Q: The target is a methylase from Lactococcus: MILVNSAMMQKEIIELLEENGFKHTKKQGLKLFFETPTDDATTDAAMAKQLIKGSSFGAAVFFNVSVV

The starting binder is a nanobody: EVQLVESGGGLVQPGRSLTLSCAASGFTGSKSVMGWYRQAPGKQRELVALIARLFIIYADSVKGRFTISRDNAKNSIYLQMNSLRPEDTALYYCAKIDWVPVGGRRRRVKYWGQGTQVTVSS

The predicted pose of the binder on its target:
Amino acid sequence: MILVNSAMMQKEIIELLEENGFKHTKKQGLKLFFETPTDDATTDAAMAKQLIKGSSFGAAVFFNVSVV
Amino acid sequence: EVQLVESGGGLVQPGRSLTLSCAASGFTGSKSVMGWYRQAPGKQRELVALIARLFIIYADSVKGRFTISRDNAKNSIYLQMNSLRPEDTALYYCAKIDWVPVGGRRRRVKYWGQGTQVTVSS
Repeated sequence: MILVNSAMMQKEIIELLEENGFKHTKKQGLKLFFETPTDDATTDAAMAKQLIKGSSFGAAVFFNVSVV
Repeated sequence: EVQLVESGGGLVQPGRSLTLSCAASGFTGSKSVMGWYRQAPGKQRELVALIARLFIIYADSVKGRFTISRDNAKNSIYLQMNSLRPEDTALYYCAKIDWVPVGGRRRRVKYWGQGTQVTVSS
């Protein structure tokens, strides 16, 4: 499981990650929780970060990704 | 019904190449997370390569030697395996990653093909 913290673009982050094998499970304020496509959550967290950074909205978003 | 049919396995000498194919049916492959796993005798099934809509993952042991690709017109994925080594010997499975509801949660499940044997031996 990974955690994405972001105050902005949460709908877009959820849509982007779900298109790429992640599954949004819950939201707690600024915290978006996702199940990952593989059993290697560290690799999948890095992939989620790269996906958000590389998106059309990624330059405008202050966020972090962590394994939880 | 999800179906995955692998082909292209065989016996090859070290250093040679093989291409594995996986024909998918019962779902749109380009909208799915798909990949290749392998299982050597006495070992657990391990990820080799995964292809998502915007992303590809390789296991460290195959990075630089194997290439996963997708042909949307044929609803198929491929694994180009170059510089094969004896330790690549395994039954190779095509897989689809999906999320299904289980008791109010979504759970990751893998759908598997029958597997295709790759044997790398002198």

A: The structures and binding effects described here, however plausible, are computed rather than measured.

Q: With each chain numbered sequentially, does the binder's F55M mutant bind more tightly or more loosely than the start?

A: More tightly, by prediction. In CDR2, Phe55 rests against the target's Met47, whereas Met55 also reaches its Asn20, Phe22 and Leu51. A flexible side chain may fit this largely hydrophobic patch better. The binder's framework Leu47 gains contact with target Thr38, while its Leu54 stops packing against Asn20 and Leu51. This mutant becomes the reference, on which the next mutation is made.

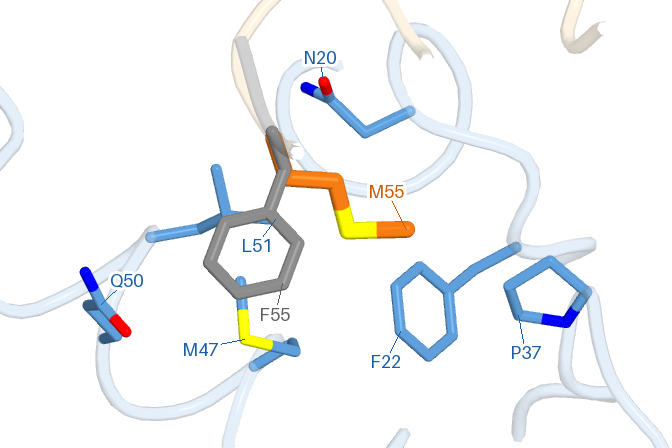
F55M, with the old side chain in gray, the new in orange, and target residues including Asn20, Phe22, Met47 and Leu51 in blue. The close-ups each come from a single predicted structure, whose polar contacts are dashed; the discussion ignores those that don't recur across predictions.

Q: What's the verdict on R106W?

A: Very favourable: predicted binding improves greatly. Arg106, in CDR3, holds a positive charge beside the target's positive Lys23. Tryptophan keeps the packing against that lysine and presumably relieves the repulsion. The binder's Met55 also reaches target Pro37. This is the new reference.

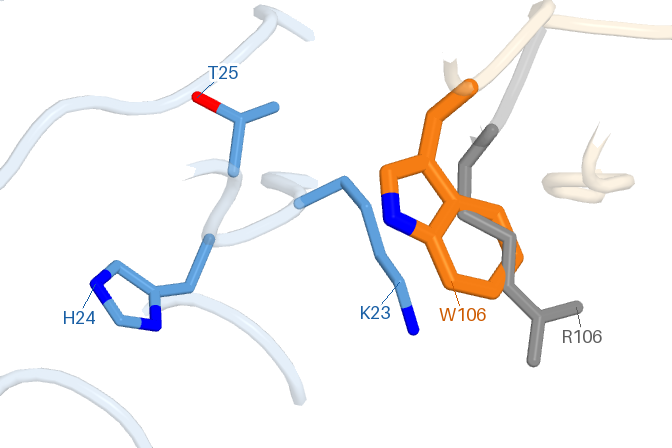
R106W beside target Lys23, His24 and Thr25.

Q: Is R108Y tolerated without loss of affinity?

A: No, much of the predicted affinity is lost. Arg108, in CDR3, hydrogen-bonds to the target's loop backbone at Thr36, Pro37 and Thr38 and forms a salt bridge with Asp39. Tyrosine holds on only at Pro37, probably because it lacks arginine's charge and spread of hydrogen-bond donors. Arg108 stays.

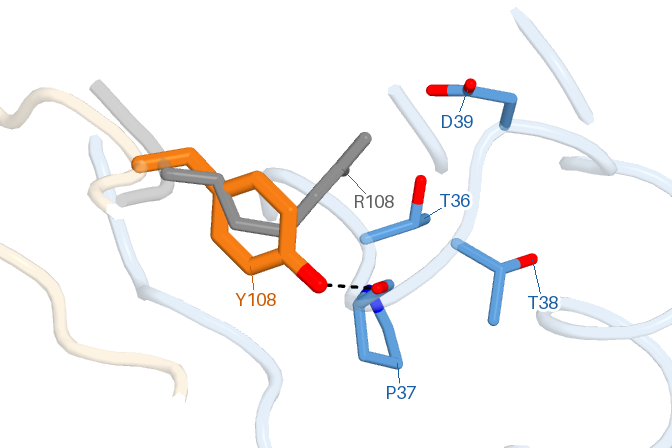
R108Y beside target Thr36, Pro37, Thr38 and Asp39.

Q: Does M55F bind more tightly or more loosely than the reference?

A: More loosely, as modelled. This time phenylalanine reaches the target's Asn20, Phe22, Met47 and Leu51, missing only Pro37, and the binder's Leu54 and Ile57 even gain contacts. Methionine is again preferred and is kept, but reach alone does not explain why.

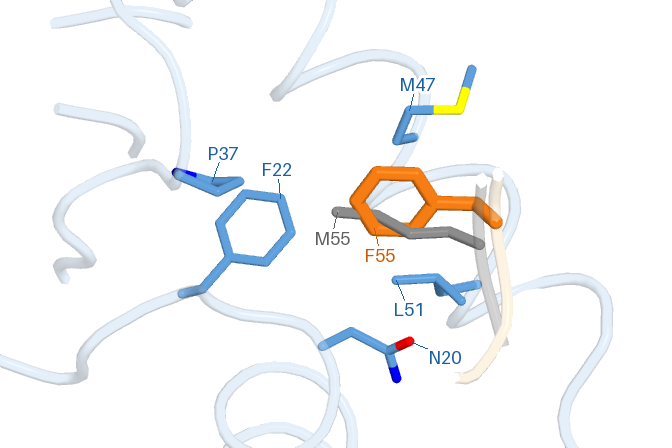
M55F among target Asn20, Phe22, Pro37, Met47 and Leu51.

Q: What's the verdict on P101L?

A: Neutral: predicted binding is essentially unchanged. Neither proline nor leucine at this CDR3 position makes lasting contact with the target, which may be why the swap matters little. The reference stands.

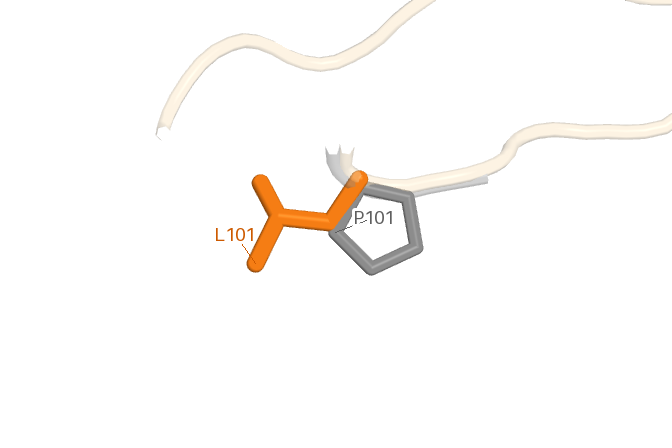
P101L, with no target residue close enough to draw.

Q: Is V33I+I56Y+I57M tolerated?

A: No, computed affinity falls sharply. In CDR1, Ile33 presses on the target's Gly21, which valine only grazes. In CDR2, position 56 still just brushes target Met47, while Met57 keeps isoleucine's contact there and adds Thr38. The binder's Leu47 loses Thr38, and its Trp106 gains target Thr25. Crowding is possible, but the contacts give no clear cause and no single mutation can be blamed. None is kept.

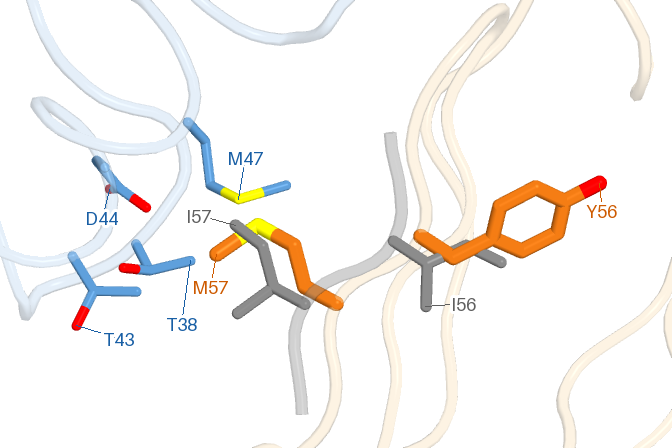
I57M and I56Y near target Thr38, Thr43, Asp44 and Met47.

Q: Does R53E+L54S+W106D tighten or loosen binding?

A: It is predicted to loosen it greatly. In CDR2, Arg53 forms a salt bridge with the target's Glu19, and Glu53 replaces that with acid beside acid. Ser54 keeps leucine's backbone hydrogen bond to target Asn20. Asp106 gains a salt bridge with target Lys23, but that apparently cannot offset the combined changes. The reference is unchanged.

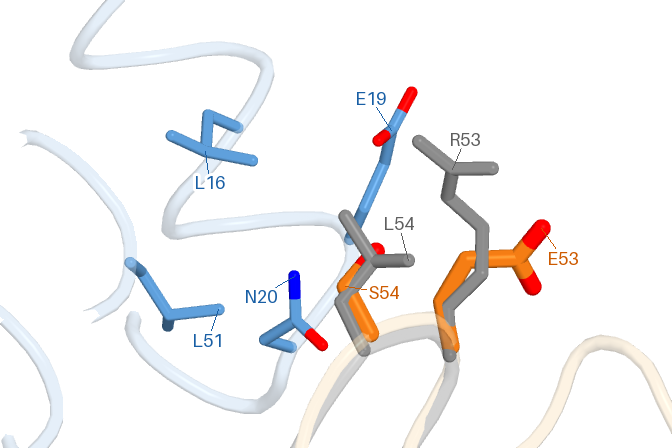
R53E and L54S near target Leu16, Glu19, Asn20 and Leu51.

Q: What's the verdict on G29V+M34L+P101L?

A: Favourable: modelled binding improves. Positions 29 and 34 in CDR1 and 101 in CDR3 have no persistent target contact before or after, and the binder's Met55 loses target Pro37, so contacts do not explain the gain. An effect on loop shape is conceivable. P101L alone is neutral, which points to the CDR1 mutations or the combination. All three enter the reference.

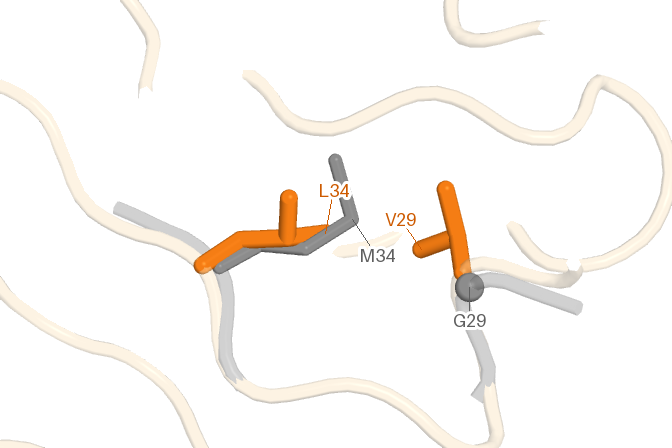
G29V and M34L, with no target residue near enough to show.

Q: Is W99D tolerated without loss of affinity?

A: No, the predicted loss is large. Trp99, in CDR3, hydrogen-bonds to the backbone of the target's Gly21 and lies against Lys23, Glu35 and Thr36. With aspartate, the binder cannot be placed reliably on the target. Losing the broad ring and bringing a negative charge near Glu35 are both plausible causes. Trp99 stays.

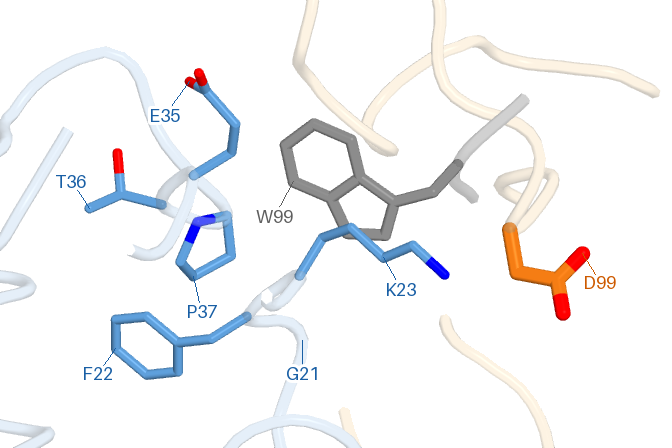
W99D with target residues including Gly21, Lys23, Glu35 and Thr36.

Q: Does W106R bind more tightly or more loosely than the reference?

A: Far more loosely, by prediction. The binder's Trp106 lies against target Lys23 and Thr25. Arginine gives up Thr25 and again puts a positive charge beside Lys23, supporting the idea that repulsion matters here. Trp106 is retained.

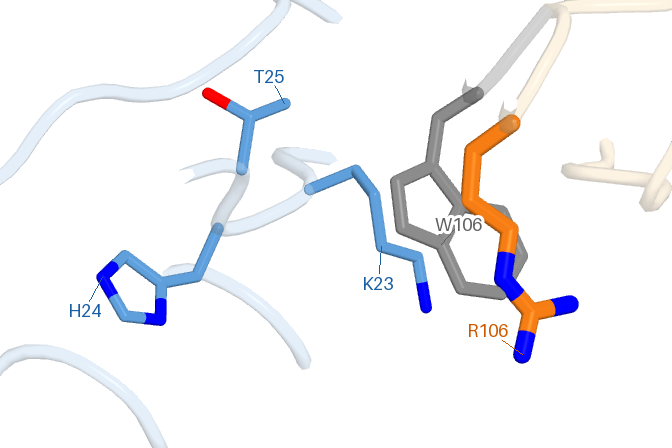
W106R beside target Lys23, His24 and Thr25.

Q: What's the verdict on R53G+L54P+I56F?

A: Unfavourable, with much weaker predicted binding and no trustworthy bound arrangement. Glycine cannot form Arg53's salt bridge with target Glu19, and proline may distort the CDR2 backbone where it hydrogen-bonds to target Asn20. The binder's Ile56 only skims target Met47 to begin with. The effects cannot be separated, and the mutant is set aside.

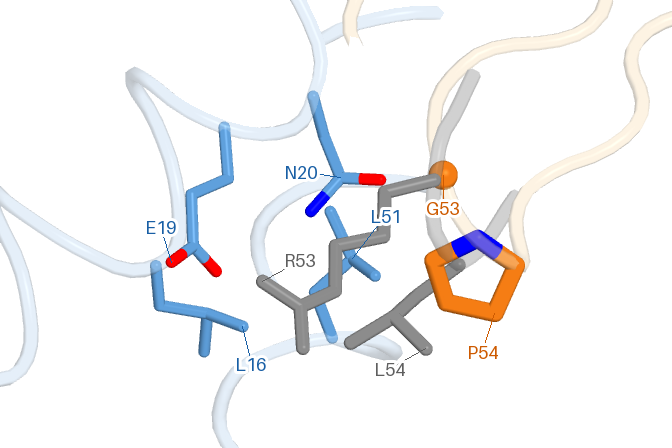
L54P and R53G, laid onto the reference's pose, near target Leu16, Glu19, Asn20 and Leu51.

Q: Is R53S+L54P+W106K tolerated?

A: No, expected affinity drops steeply, and how this mutant would sit on the target is uncertain. Serine removes the charge that pairs with target Glu19, proline may disturb the backbone facing Asn20, and lysine would bring a like charge to Lys23. Any of these could contribute, and none is carried forward.

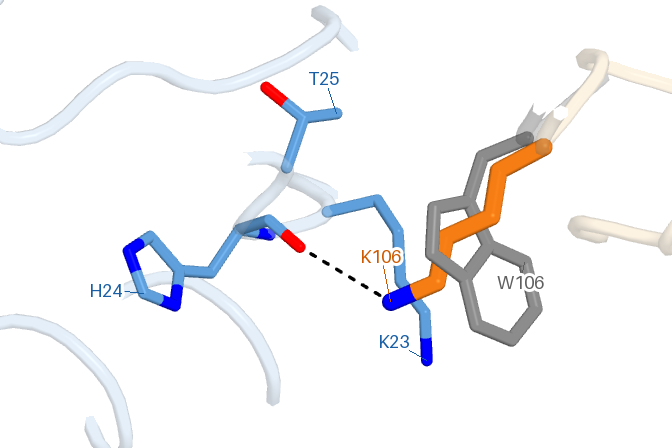
W106K with target Lys23, His24 and Thr25.

Q: Does W106G tighten or loosen binding?

A: It loosens predicted binding, though less than arginine does. Glycine gives up tryptophan's packing against target Lys23 and Thr25 and merely brushes Lys23 and Glu35, while the binder's Trp99 picks up target Phe22. This suggests that tryptophan helps both by avoiding a positive charge and by supplying a packing surface. It stays.

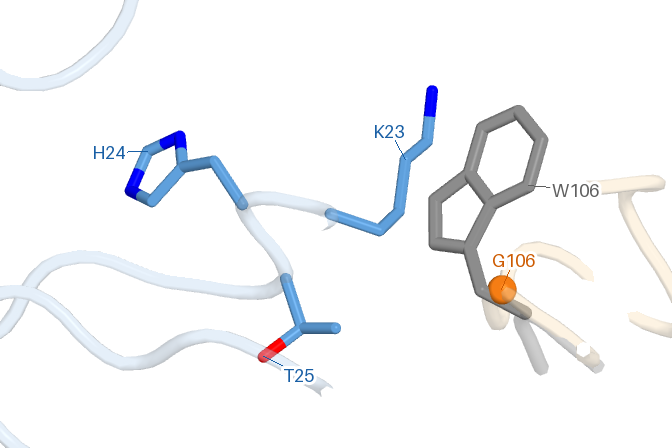
W106G beside target Lys23, His24 and Thr25.

Q: What's the verdict on R108Y in the current reference?

A: Unfavourable again, with far weaker computed binding. Arginine's hydrogen bonds to the backbone of target Thr36 and Thr38, its packing along that loop and its salt bridge with Asp39 all disappear. Tyrosine is left hardly reaching Thr36, and the reference keeps Arg108.

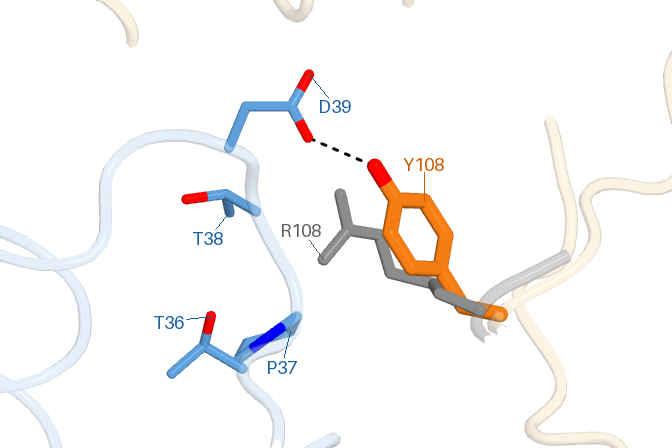
R108Y by the target's Thr36, Pro37, Thr38 and Asp39.

Q: Is R53H+W99E+W106R tolerated without loss of affinity?

A: No, predicted affinity is far lower, and no dependable complex emerges. Histidine, shorter and mostly neutral, is probably a poor partner for target Glu19. Glutamate replaces the ring lying against target Glu35 with a like charge, and W106R is already very costly alone. Their shares are unknown, and the reference stands.

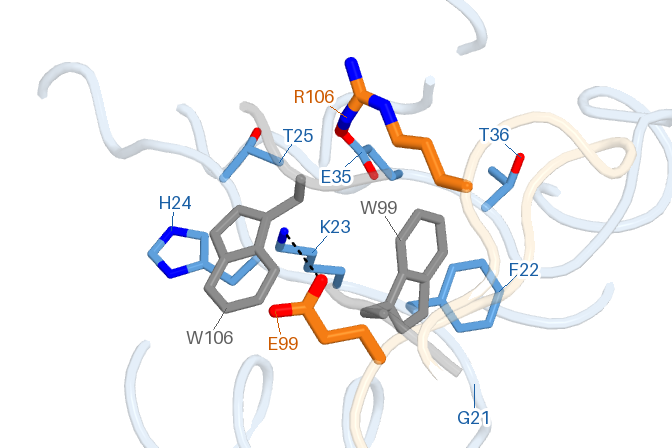
W99E and W106R with target residues including Gly21, Lys23, Thr25 and Glu35.

Q: Does I97L bind more tightly or more loosely?

A: Neither; it is predicted to bind about as well. In CDR3, Leu97 settles against the target's Pro37, which isoleucine only grazes, and the binder's Leu50 and Met55 meet Pro37 too. Extra packing there seems to bring little, so Ile97 remains.

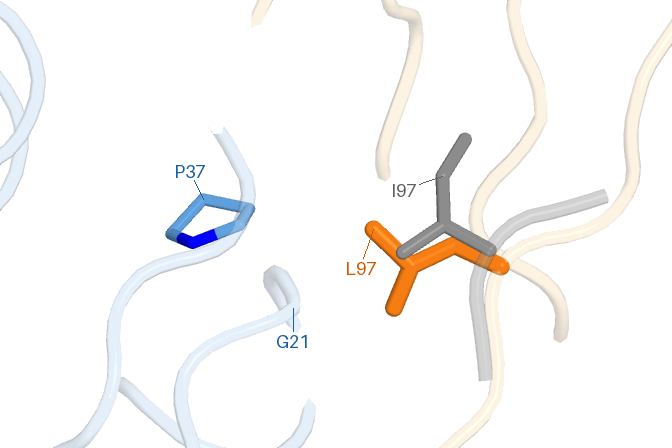
I97L near target Gly21 and Pro37.

Q: What's the verdict on R53K+M55F+I57T?

A: Unfavourable, with weaker modelled binding. Lys53 keeps the salt bridge with target Glu19 and the backbone hydrogen bond to Asn20, but loses arginine's packing against Glu19. Phe55 meets the same residues as methionine, Thr57 adds target Thr43 to Met47, and the binder's Leu50 and Leu54 gain contacts. That hardly explains the decline, although M55F alone is unfavourable in an earlier reference. None is adopted.

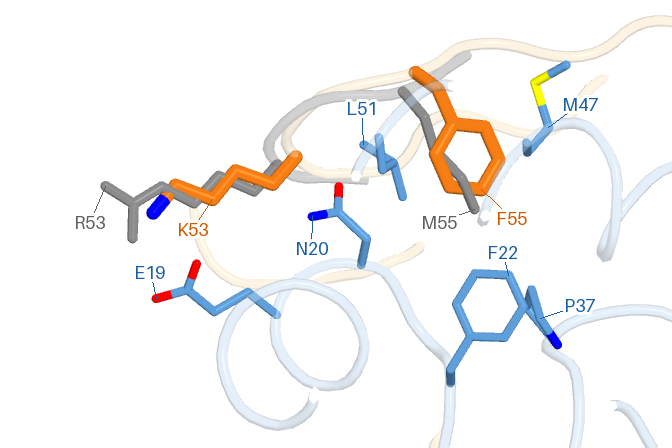
M55F and R53K near target residues including Glu19, Asn20, Phe22 and Met47.

Q: Is W99L tolerated?

A: No, much of the computed affinity is lost. Leucine packs against the target's Phe22, Lys23 and Glu35, but loses Thr36 and the hydrogen bond to Gly21. New packing by the binder's Ile57 and Arg108 does not compensate. Hydrophobicity alone appears insufficient without tryptophan's broad ring and its NH donor, so Trp99 stays.

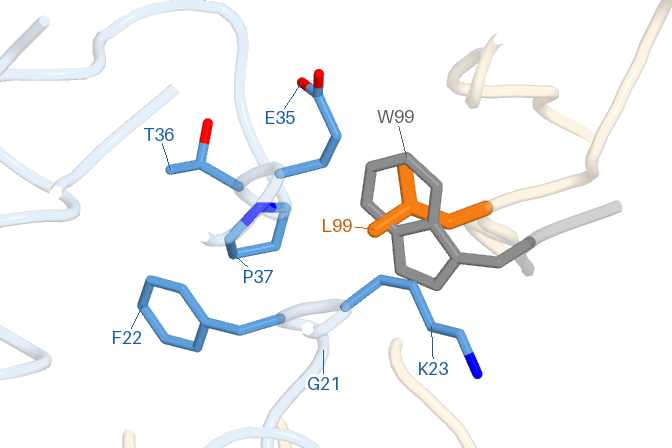
W99L among target residues including Gly21, Phe22, Lys23, Glu35 and Thr36.

Q: Which design comes out best overall?

A: The one carrying G29V+M34L+F55M+P101L+R106W, which has a confidently modelled interface and is predicted to bind far better than the start.

Its sequence is: EVQLVESGGGLVQPGRSLTLSCAASGFTVSKSVLGWYRQAPGKQRELVALIARLMIIYADSVKGRFTISRDNAKNSIYLQMNSLRPEDTALYYCAKIDWVLVGGRWRRVKYWGQGTQVTVSS

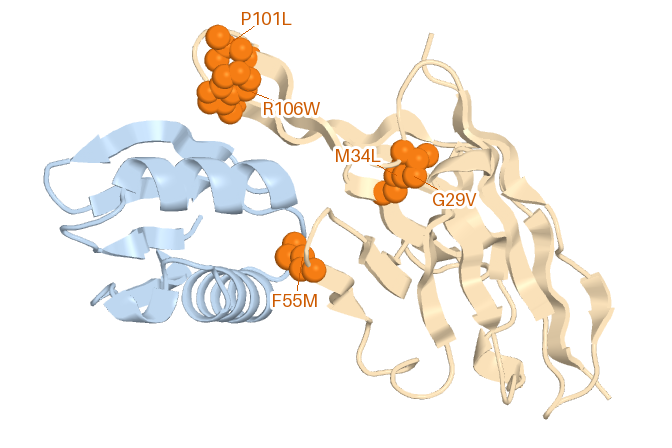
The whole final complex, with the target in pale blue, the binder in pale orange and the side chains that differ from the start as orange spheres.

Q: What does this target want from a binder?

A: The predictions favour an interface carried by CDR3 and CDR2. In CDR3, they favour tryptophan at 99 to hydrogen-bond to target Gly21 and cover Lys23, Glu35 and Thr36; a large uncharged ring at 106 against Lys23 and Thr25; and arginine at 108 to grip the target's loop backbone and Asp39.

In CDR2, they prefer methionine to phenylalanine at 55, against target Phe22, Met47 and Leu51. A positive residue at 53 facing Glu19 and an undisturbed backbone at 53 and 54 facing Asn20 also look useful, though that evidence comes only from combined mutations. So does the benefit of the binder's Val29, Leu34 and Leu101, which lie outside the steady contacts.

The predictions argue against aspartate or leucine at 99, positive charge or glycine at 106, tyrosine at 108 and, less certainly, proline at 54. Added contacts alone are no assurance of better predicted binding.